# Side-chain swaps in an antibody against acylphosphatase

The target is acylphosphatase from Spirochaetota: MTAVRVRVHGRVQGVGFRYSTRYKAQELGITGWVRNEFDGTVLVEAEGNEEAIKSFVSWLKTGPPPARVESVDVQKKAPTESWRRFSVR

The starting antibody Fv, numbered sequentially along each chain: VH: EVQLVESGGSVVQPGRALRLSCAASGITISDYAMYWVRQAPGKGLEWLGYIQAGSSYTYYADSVKGRFTISRDNSKNTLYLQMNSLRIEDTAVYYCAKGPYSYYSYSYSDPVWGQGTTVTVSS VL: QSVLTQPRSVSGSPGQSVTISCTGTSSGFEGFGIVSWYQQHPGKAPKFMIYDDSKRPSGVPDRFSGSKSGNTASLIISGLQAEDEADYYCSSLDNSGNMVFGGGTQLTVL

Computed backbone of the complex, before any changes:
Amino acid sequence: MTAVRVRVHGRVQGVGFRYSTRYKAQELGITGWVRNEFDGTVLVEAEGNEEAIKSFVSWLKTGPPPARVESVDVQKKAPTESWRRFSVR
Amino acid sequence: EVQLVESGGSVVQPGRALRLSCAASGITISDYAMYWVRQAPGKGLEWLGYIQAGSSYTYYADSVKGRFTISRDNSKNTLYLQMNSLRIEDTAVYYCAKGPYSYYSYSYSDPVWGQGTTVTVSS
Amino acid sequence: QSVLTQPRSVSGSPGQSVTISCTGTSSGFEGFGIVSWYQQHPGKAPKFMIYDDSKRPSGVPDRFSGSKSGNTASLIISGLQAEDEADYYCSSLDNSGNMVFGGGTQLTVL
């Protein structure tokens, strides 16, 4: 079980990023959440198996077609196992 | 310690342009998201837009999109608001503000408002 | 477009607790975005009191607390003091990433 906190920079709000992120997380069996931040970034907390998390972070570097991701900041964290789904906040 | 000082507010006629400055000290402004917010006399707060930390990406409220431009000059540690095609309803105190998270490390730093600069648009 | 509704005024006596509500209106998707709270004394710039729904910046006393449940956020001020008399604003994000402020609440002490 691997956990990450990911901050996605760029043109990432108002482009369907949060909903695409939930869809991708559901596809990979990842739990956690995604939200818009006041600074214009998208913040993600995710838990899943190591291979799924690697695929998920790779996808976040691109996002949905309307997005223009400039960078991602990835921070490893201890798994909490406190979520049973992936939600949009 | 961290200070934001707005300047450039004045009395101008409708249709004119004006540039506001927000000089920062105690931080490197490119490390933080920066915001412009205004408050018309006797009214509440209205967000105008932001510039993201670590980039030049900007986003604007519909009320000012196409007329206002946010930028910063990292060599002067200064945020700008270029206001074009000013209207009477743009009369307000204009504040700049710093967001709470550094781009480089996502570490917390207290968010801060400036003290404001007054723009009056009248015929 | 989202609207944040706050009561126009609230009042309390020194030492009491007051709660200021901030209710979002949404079209029934994901509910309420991240919330901040601001204090503004007359003629002064606003000051952050709460960020990330419930966190306090340094220098804000722990008698100020924030919470969020469903479409309602609350600023709770315990141990009310005279200097708490001010206008209080909430803010949140809409689905497009616009920051939206509530209309403000005037707190009167005593």

Every structure and effect reported here rests on a computer prediction of the interface, not on measurement.

## The light-chain loops and CDR-H2

Problem 1. The starting design is our template, meaning the best design so far. It has no reliable pose, so its contacts are unknown. Is light-chain N95D, in CDR-L3, predicted to improve on it?

Solution. No, it is a step backward. An amide becomes a negative charge, but neither design docks clearly enough to show why that matters.

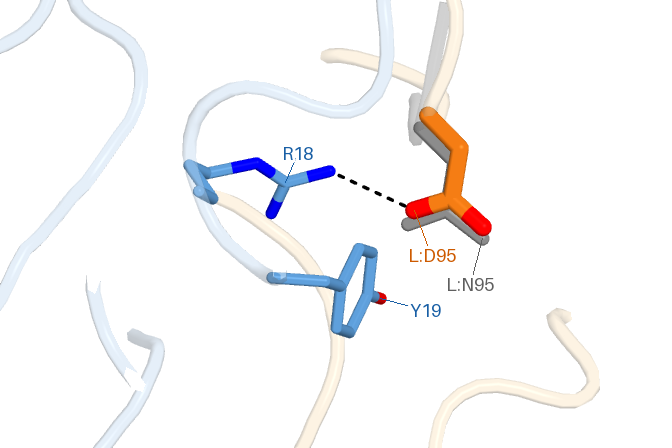
Light-chain N95D, with the old side chain gray, the new one orange, and target R18 and Y19 blue. Only one of the repeated predictions is pictured each time, with dashes for its possible hydrogen bonds; the discussion ignores those that don't recur across predictions.

Problem 2. Heavy-chain Y57N removes a ring from CDR-H2, while light-chain G97F adds one to CDR-L3. Is predicted binding up, down or flat?

Solution. Down. The pose stays uncertain, and neither swap can be blamed alone.

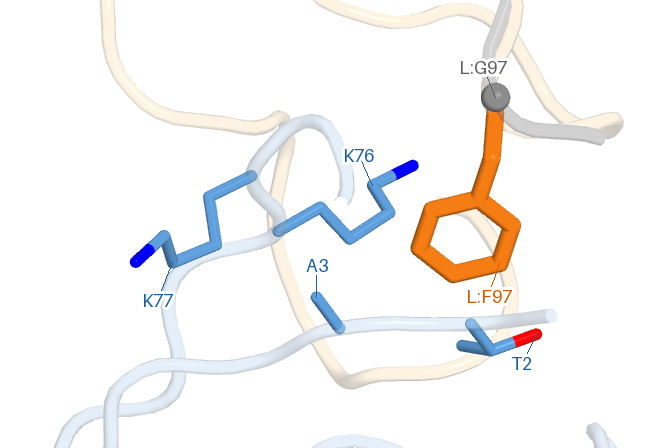
Light-chain G97F with target T2, A3, K76 and K77, the old binder overlaid on the new pose.

Problem 3. Heavy-chain Y57R adds a positive charge, and light-chain F29M puts a flexible side chain in CDR-L1. Claim: this variant and the template bind about equally in the model. True or false?

Solution. False; the variant is predicted to bind worse. Two aromatic rings go at once, and no dependable contacts explain the loss.

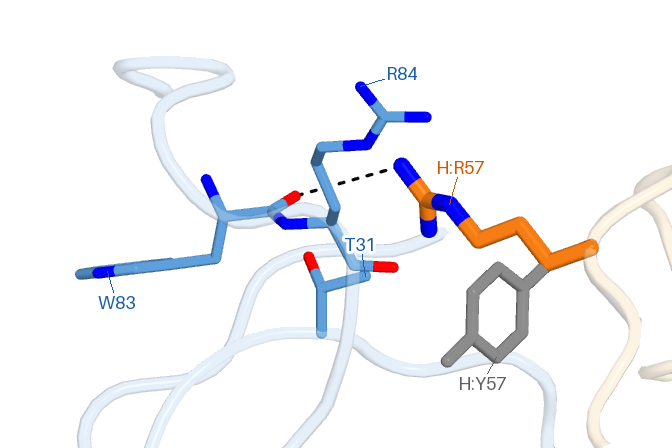
Heavy-chain Y57R with target T31, W83 and R84, the old binder overlaid on the new pose.

Problem 4. Light-chain V35Y and S92W bring large rings into CDR-L1 and CDR-L3. Is the target expected to be bound less tightly?

Solution. Yes, less tightly. The added bulk may crowd the loops, though the docking remains unresolved.

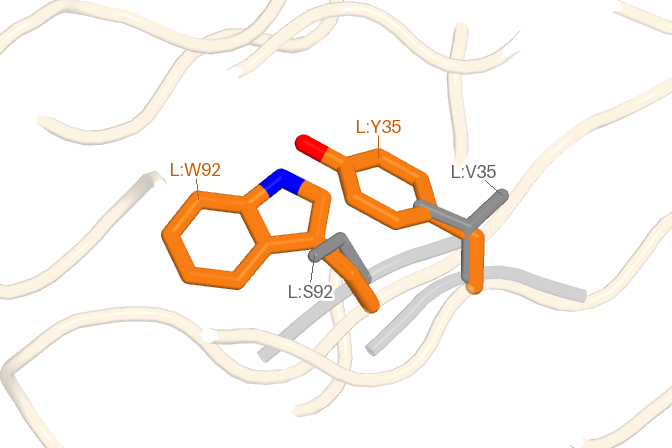
Light-chain V35Y and S92W, the old binder overlaid on the new pose.

Problem 5. Light-chain E30L trades an acid in CDR-L1 for a hydrophobic side chain. Is this a predicted improvement?

Solution. No, a setback. Without a settled pose, the cause is unknown.

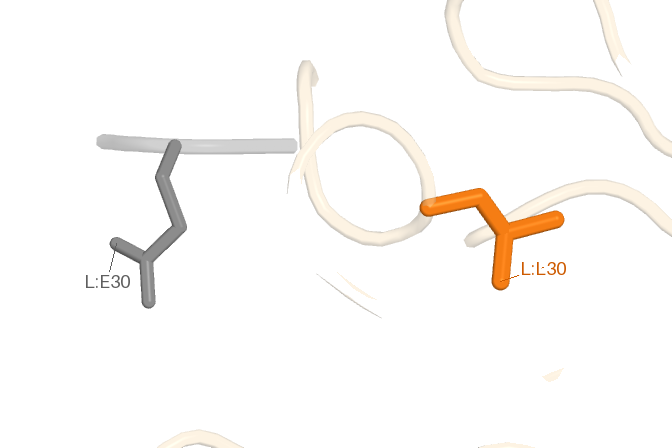
Light-chain E30L, the old binder overlaid on the new pose.

Problem 6. Light-chain S92Y enlarges a small polar residue in CDR-L3. Does modelled binding rise, fall or hold?

Solution. It falls, and the pose is still unclear. Both variants with a ring here lose, so the position may have little room.

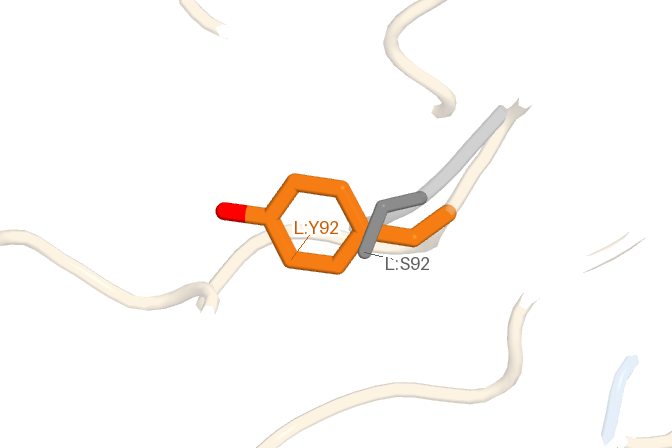
Light-chain S92Y, the old binder overlaid on the new pose.

Problem 7. Light-chain L93F makes a hydrophobic CDR-L3 residue aromatic. True or false: predicted binding stays about equal?

Solution. False; it worsens. A flat ring may fit less well than branched leucine, but there are no trustworthy contacts to check.

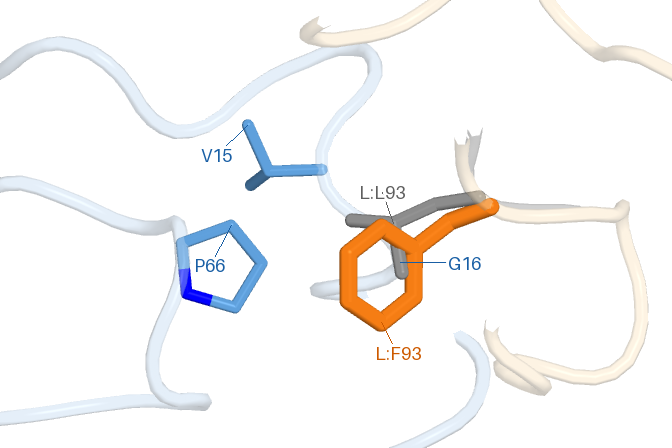
Light-chain L93F with target V15, G16 and P66, the old binder overlaid on the new pose.

Problem 8. Light-chain V35I adds one carbon in CDR-L1. Does the predicted grip loosen?

Solution. Yes, it loosens, again without a reliable pose to explain it. The starting design remains the template.

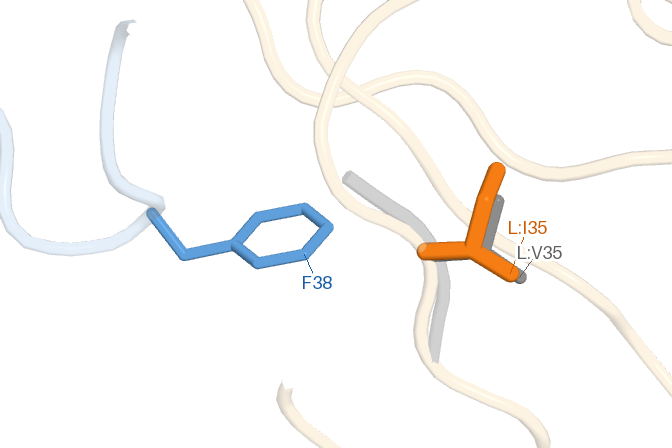
Light-chain V35I with target F38.

Problem 9. Light-chain M99I puts a branched side chain in CDR-L3. Is it predicted to improve on the template?

Solution. Yes, and this variant becomes the template. A credible pose emerges, with light-chain I99 resting against target F38. Isoleucine is shorter and less flexible than methionine, so it may offer that loop's aromatic ring a firmer hydrophobic seat.

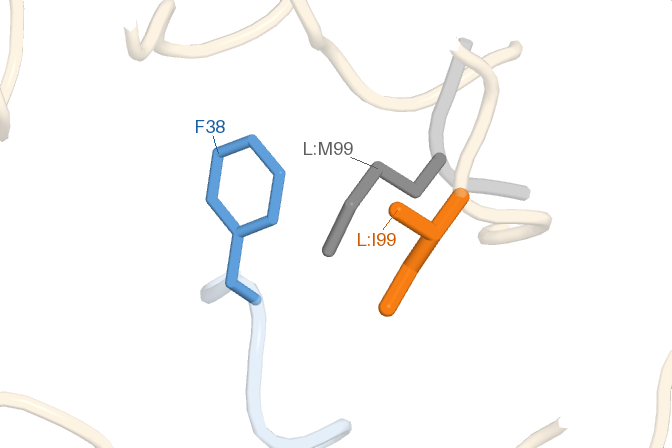
Light-chain M99I with target F38.

## CDR-H3 and CDR-L3

Problem 10. Heavy-chain Y103, in CDR-H3, lies against target H9 and hydrogen-bonds to target S71, both on strands. Is predicted binding up, down or flat after Y103R?

Solution. Up, and the swap joins the template. Heavy-chain R103 forms a salt bridge with target D73, and this pairing of opposite charges probably drives the gain. Elsewhere, heavy-chain framework W47 meets target F38 and heavy-chain Y50 hydrogen-bonds to the backbone of target G40, while light-chain L93 leaves target E37.

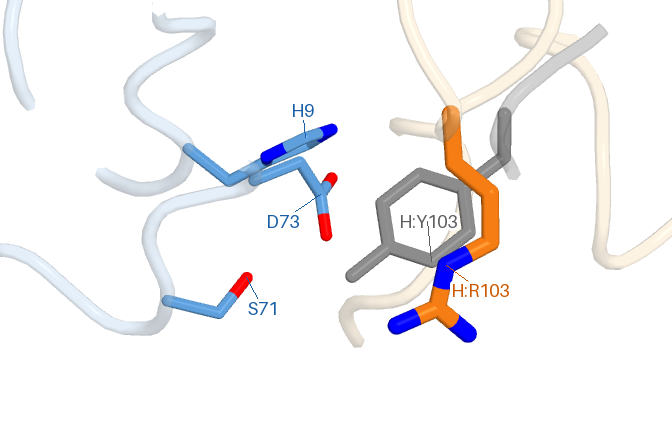
Heavy-chain Y103R with target H9, S71 and D73.

Problem 11. Light-chain N95 now hydrogen-bonds to R18 on a target helix. Claim: in this template, N95D leaves predicted binding about equal. True or false?

Solution. True, and the template keeps asparagine. Aspartate could in principle pair with arginine, yet it only grazes target G14, R18 and N36.

Heavy-chain R103 gains a hydrogen bond to target H9, and light-chain S36 meets target F38. Meanwhile, heavy-chain W47 leaves target F38, and heavy-chain Y50 and S56 lose hydrogen bonds to target G40 and E70, respectively. These shifts may roughly cancel.

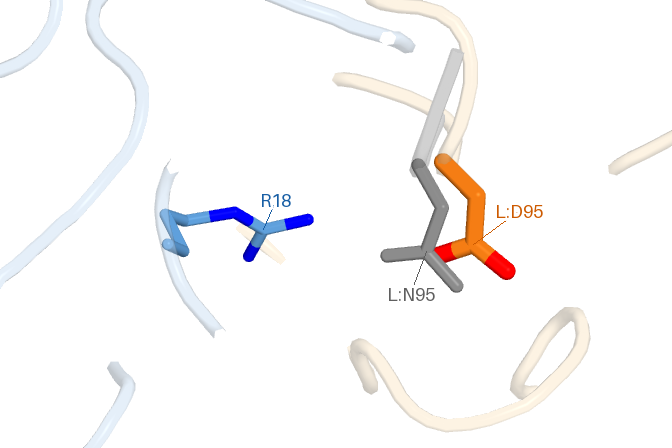
Light-chain N95D with target R18.

Problem 12. Heavy-chain R103N replaces the arginine paired with target D73 by a short, neutral amide. Is the target expected to be held less tightly?

Solution. Yes, less tightly, so arginine stays. Asparagine merely brushes target H9 and D73, and the missing salt bridge is the likely cause.

Other contacts move too. Heavy-chain Y106 meets target L43, and light-chain S36 and L93 meet target F38 and E37, respectively. Heavy-chain W47 leaves target F38, while heavy-chain Y50 and Q52 lose hydrogen bonds to the target backbone at G40 and D39.

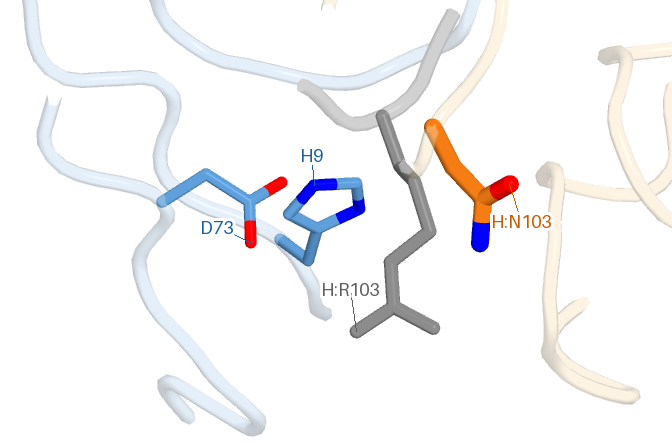
Heavy-chain R103N with target H9 and D73.

## CDR-H2 and CDR-H3

Problem 13. This step combines heavy-chain S55V and G99A. S55, in CDR-H2, touches target E70, while G99, in CDR-H3, makes no lasting target contact. Is the pair a predicted improvement?

Solution. Yes, and both swaps enter the template. Heavy-chain V55 touches target H9 as well as E70, although heavy-chain Y50 loses its hydrogen bond to target G40. Heavy-chain A99 also makes no lasting target contact. Valine may improve packing and alanine may stiffen its loop, but this step cannot separate their effects.

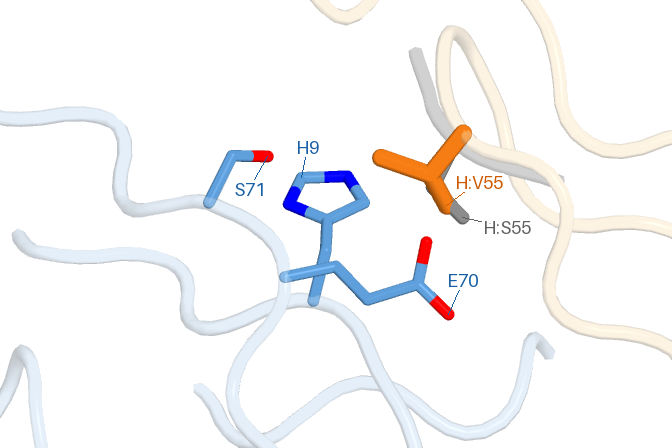
Heavy-chain S55V with target H9, E70 and S71.

Problem 14. Heavy-chain R103 now lies along target H9 and D73, keeping its salt bridge and hydrogen-bonding to target S71. Is computed binding up, down or flat after R103S?

Solution. Far down, and the template stands. Serine scarcely reaches target H9 or D73. With tyrosine, asparagine and serine all trailing arginine, this position appears to reward length combined with positive charge.

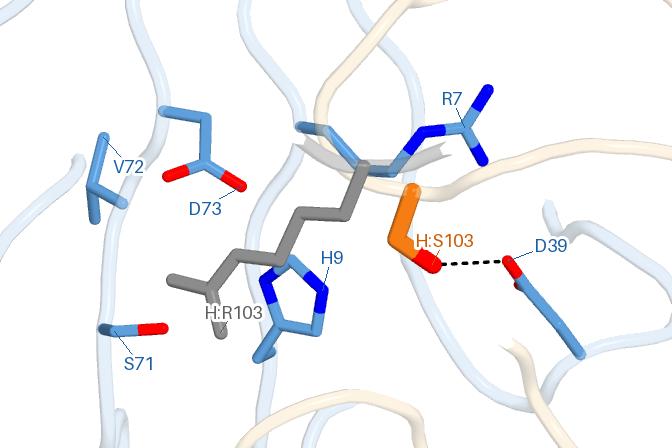
Heavy-chain R103S with target residues including H9, S71 and D73.

Problem 15. Heavy-chain Y106, in CDR-H3, rests on target strand residues D73 and Q75. Claim: Y106R leaves predicted binding about equal. True or false?

Solution. False; it worsens, so tyrosine stays. Arginine hydrogen-bonds to the backbone of target V74, but loses the packing and forms no salt bridge with target D73. A broad ring apparently suits this spot better, even with an acid nearby.

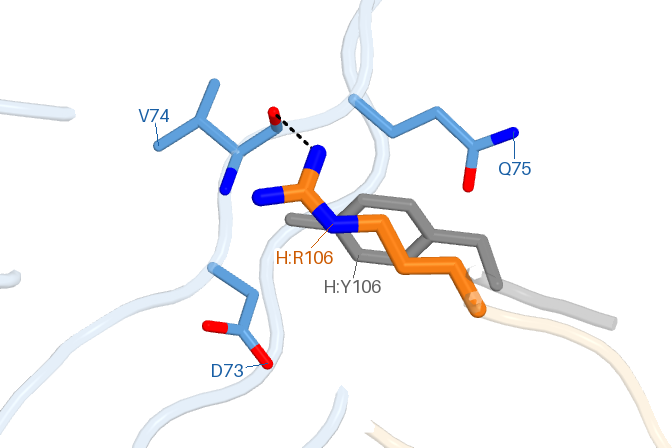
Heavy-chain Y106R with target D73, V74 and Q75.

Problem 16. Heavy-chain Y50, in CDR-H2, sits against target D39 and G40. Is the target predicted to be bound less tightly after Y50E?

Solution. Yes, far less tightly, and the swap is dropped. The variant no longer has a reliable pose. Glutamate removes the ring's packing surface and probably places a negative charge near target D39, which would repel it.

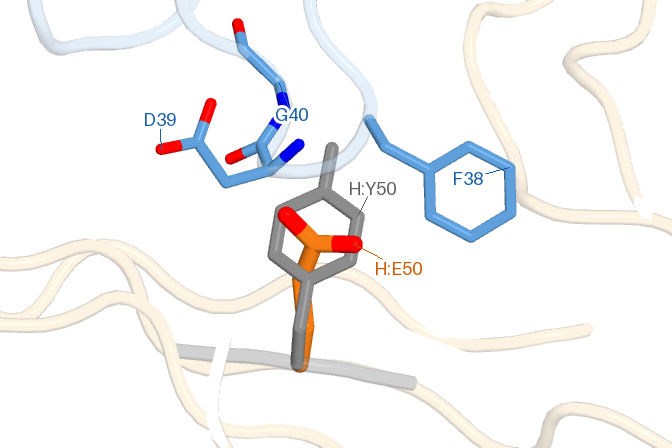
Heavy-chain Y50E with target F38, D39 and G40, the variant overlaid on the template's pose.

## The whole interface

The best design overall: VH: EVQLVESGGSVVQPGRALRLSCAASGITISDYAMYWVRQAPGKGLEWLGYIQAGVSYTYYADSVKGRFTISRDNSKNTLYLQMNSLRIEDTAVYYCAKAPYSRYSYSYSDPVWGQGTTVTVSS VL: QSVLTQPRSVSGSPGQSVTISCTGTSSGFEGFGIVSWYQQHPGKAPKFMIYDDSKRPSGVPDRFSGSKSGNTASLIISGLQAEDEADYYCSSLDNSGNIVFGGGTQLTVL

It carries light-chain M99I and heavy-chain S55V, G99A and Y103R. It is predicted to bind far better than the start, with moderate confidence in the modelled interface.

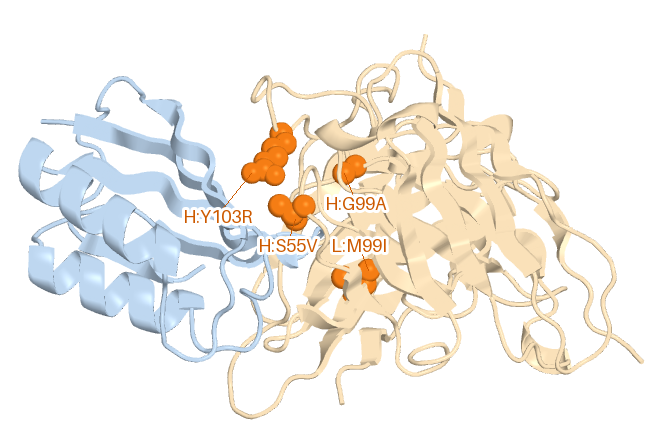
The final complex, with the target pale blue, the binder pale orange and side chains that differ from the start as orange spheres.

The predictions favor a largely hydrophobic seat for target F38, built from light-chain I99, L93 and S91 with heavy-chain Y35 and W47. Beside it, heavy-chain Y50 lays a ring against target D39 and G40, while heavy-chain Y35 and Q52 hydrogen-bond to the target backbone.

Along the target's strands, they favor a long, positive side chain at heavy-chain 103 to pair with target D73, and an aromatic ring at heavy-chain 106. Valine at heavy-chain 55, against target H9 and E70, is supported only together with alanine at heavy-chain 99. Facing target R18, neutral light-chain N95 is enough.

They disfavor shortening heavy-chain R103, putting an acid at heavy-chain 50, and replacing heavy-chain Y106 with arginine. Extra bulk at light-chain 35, 92 and 93 also fares poorly, though that evidence comes only from designs whose poses are uncertain.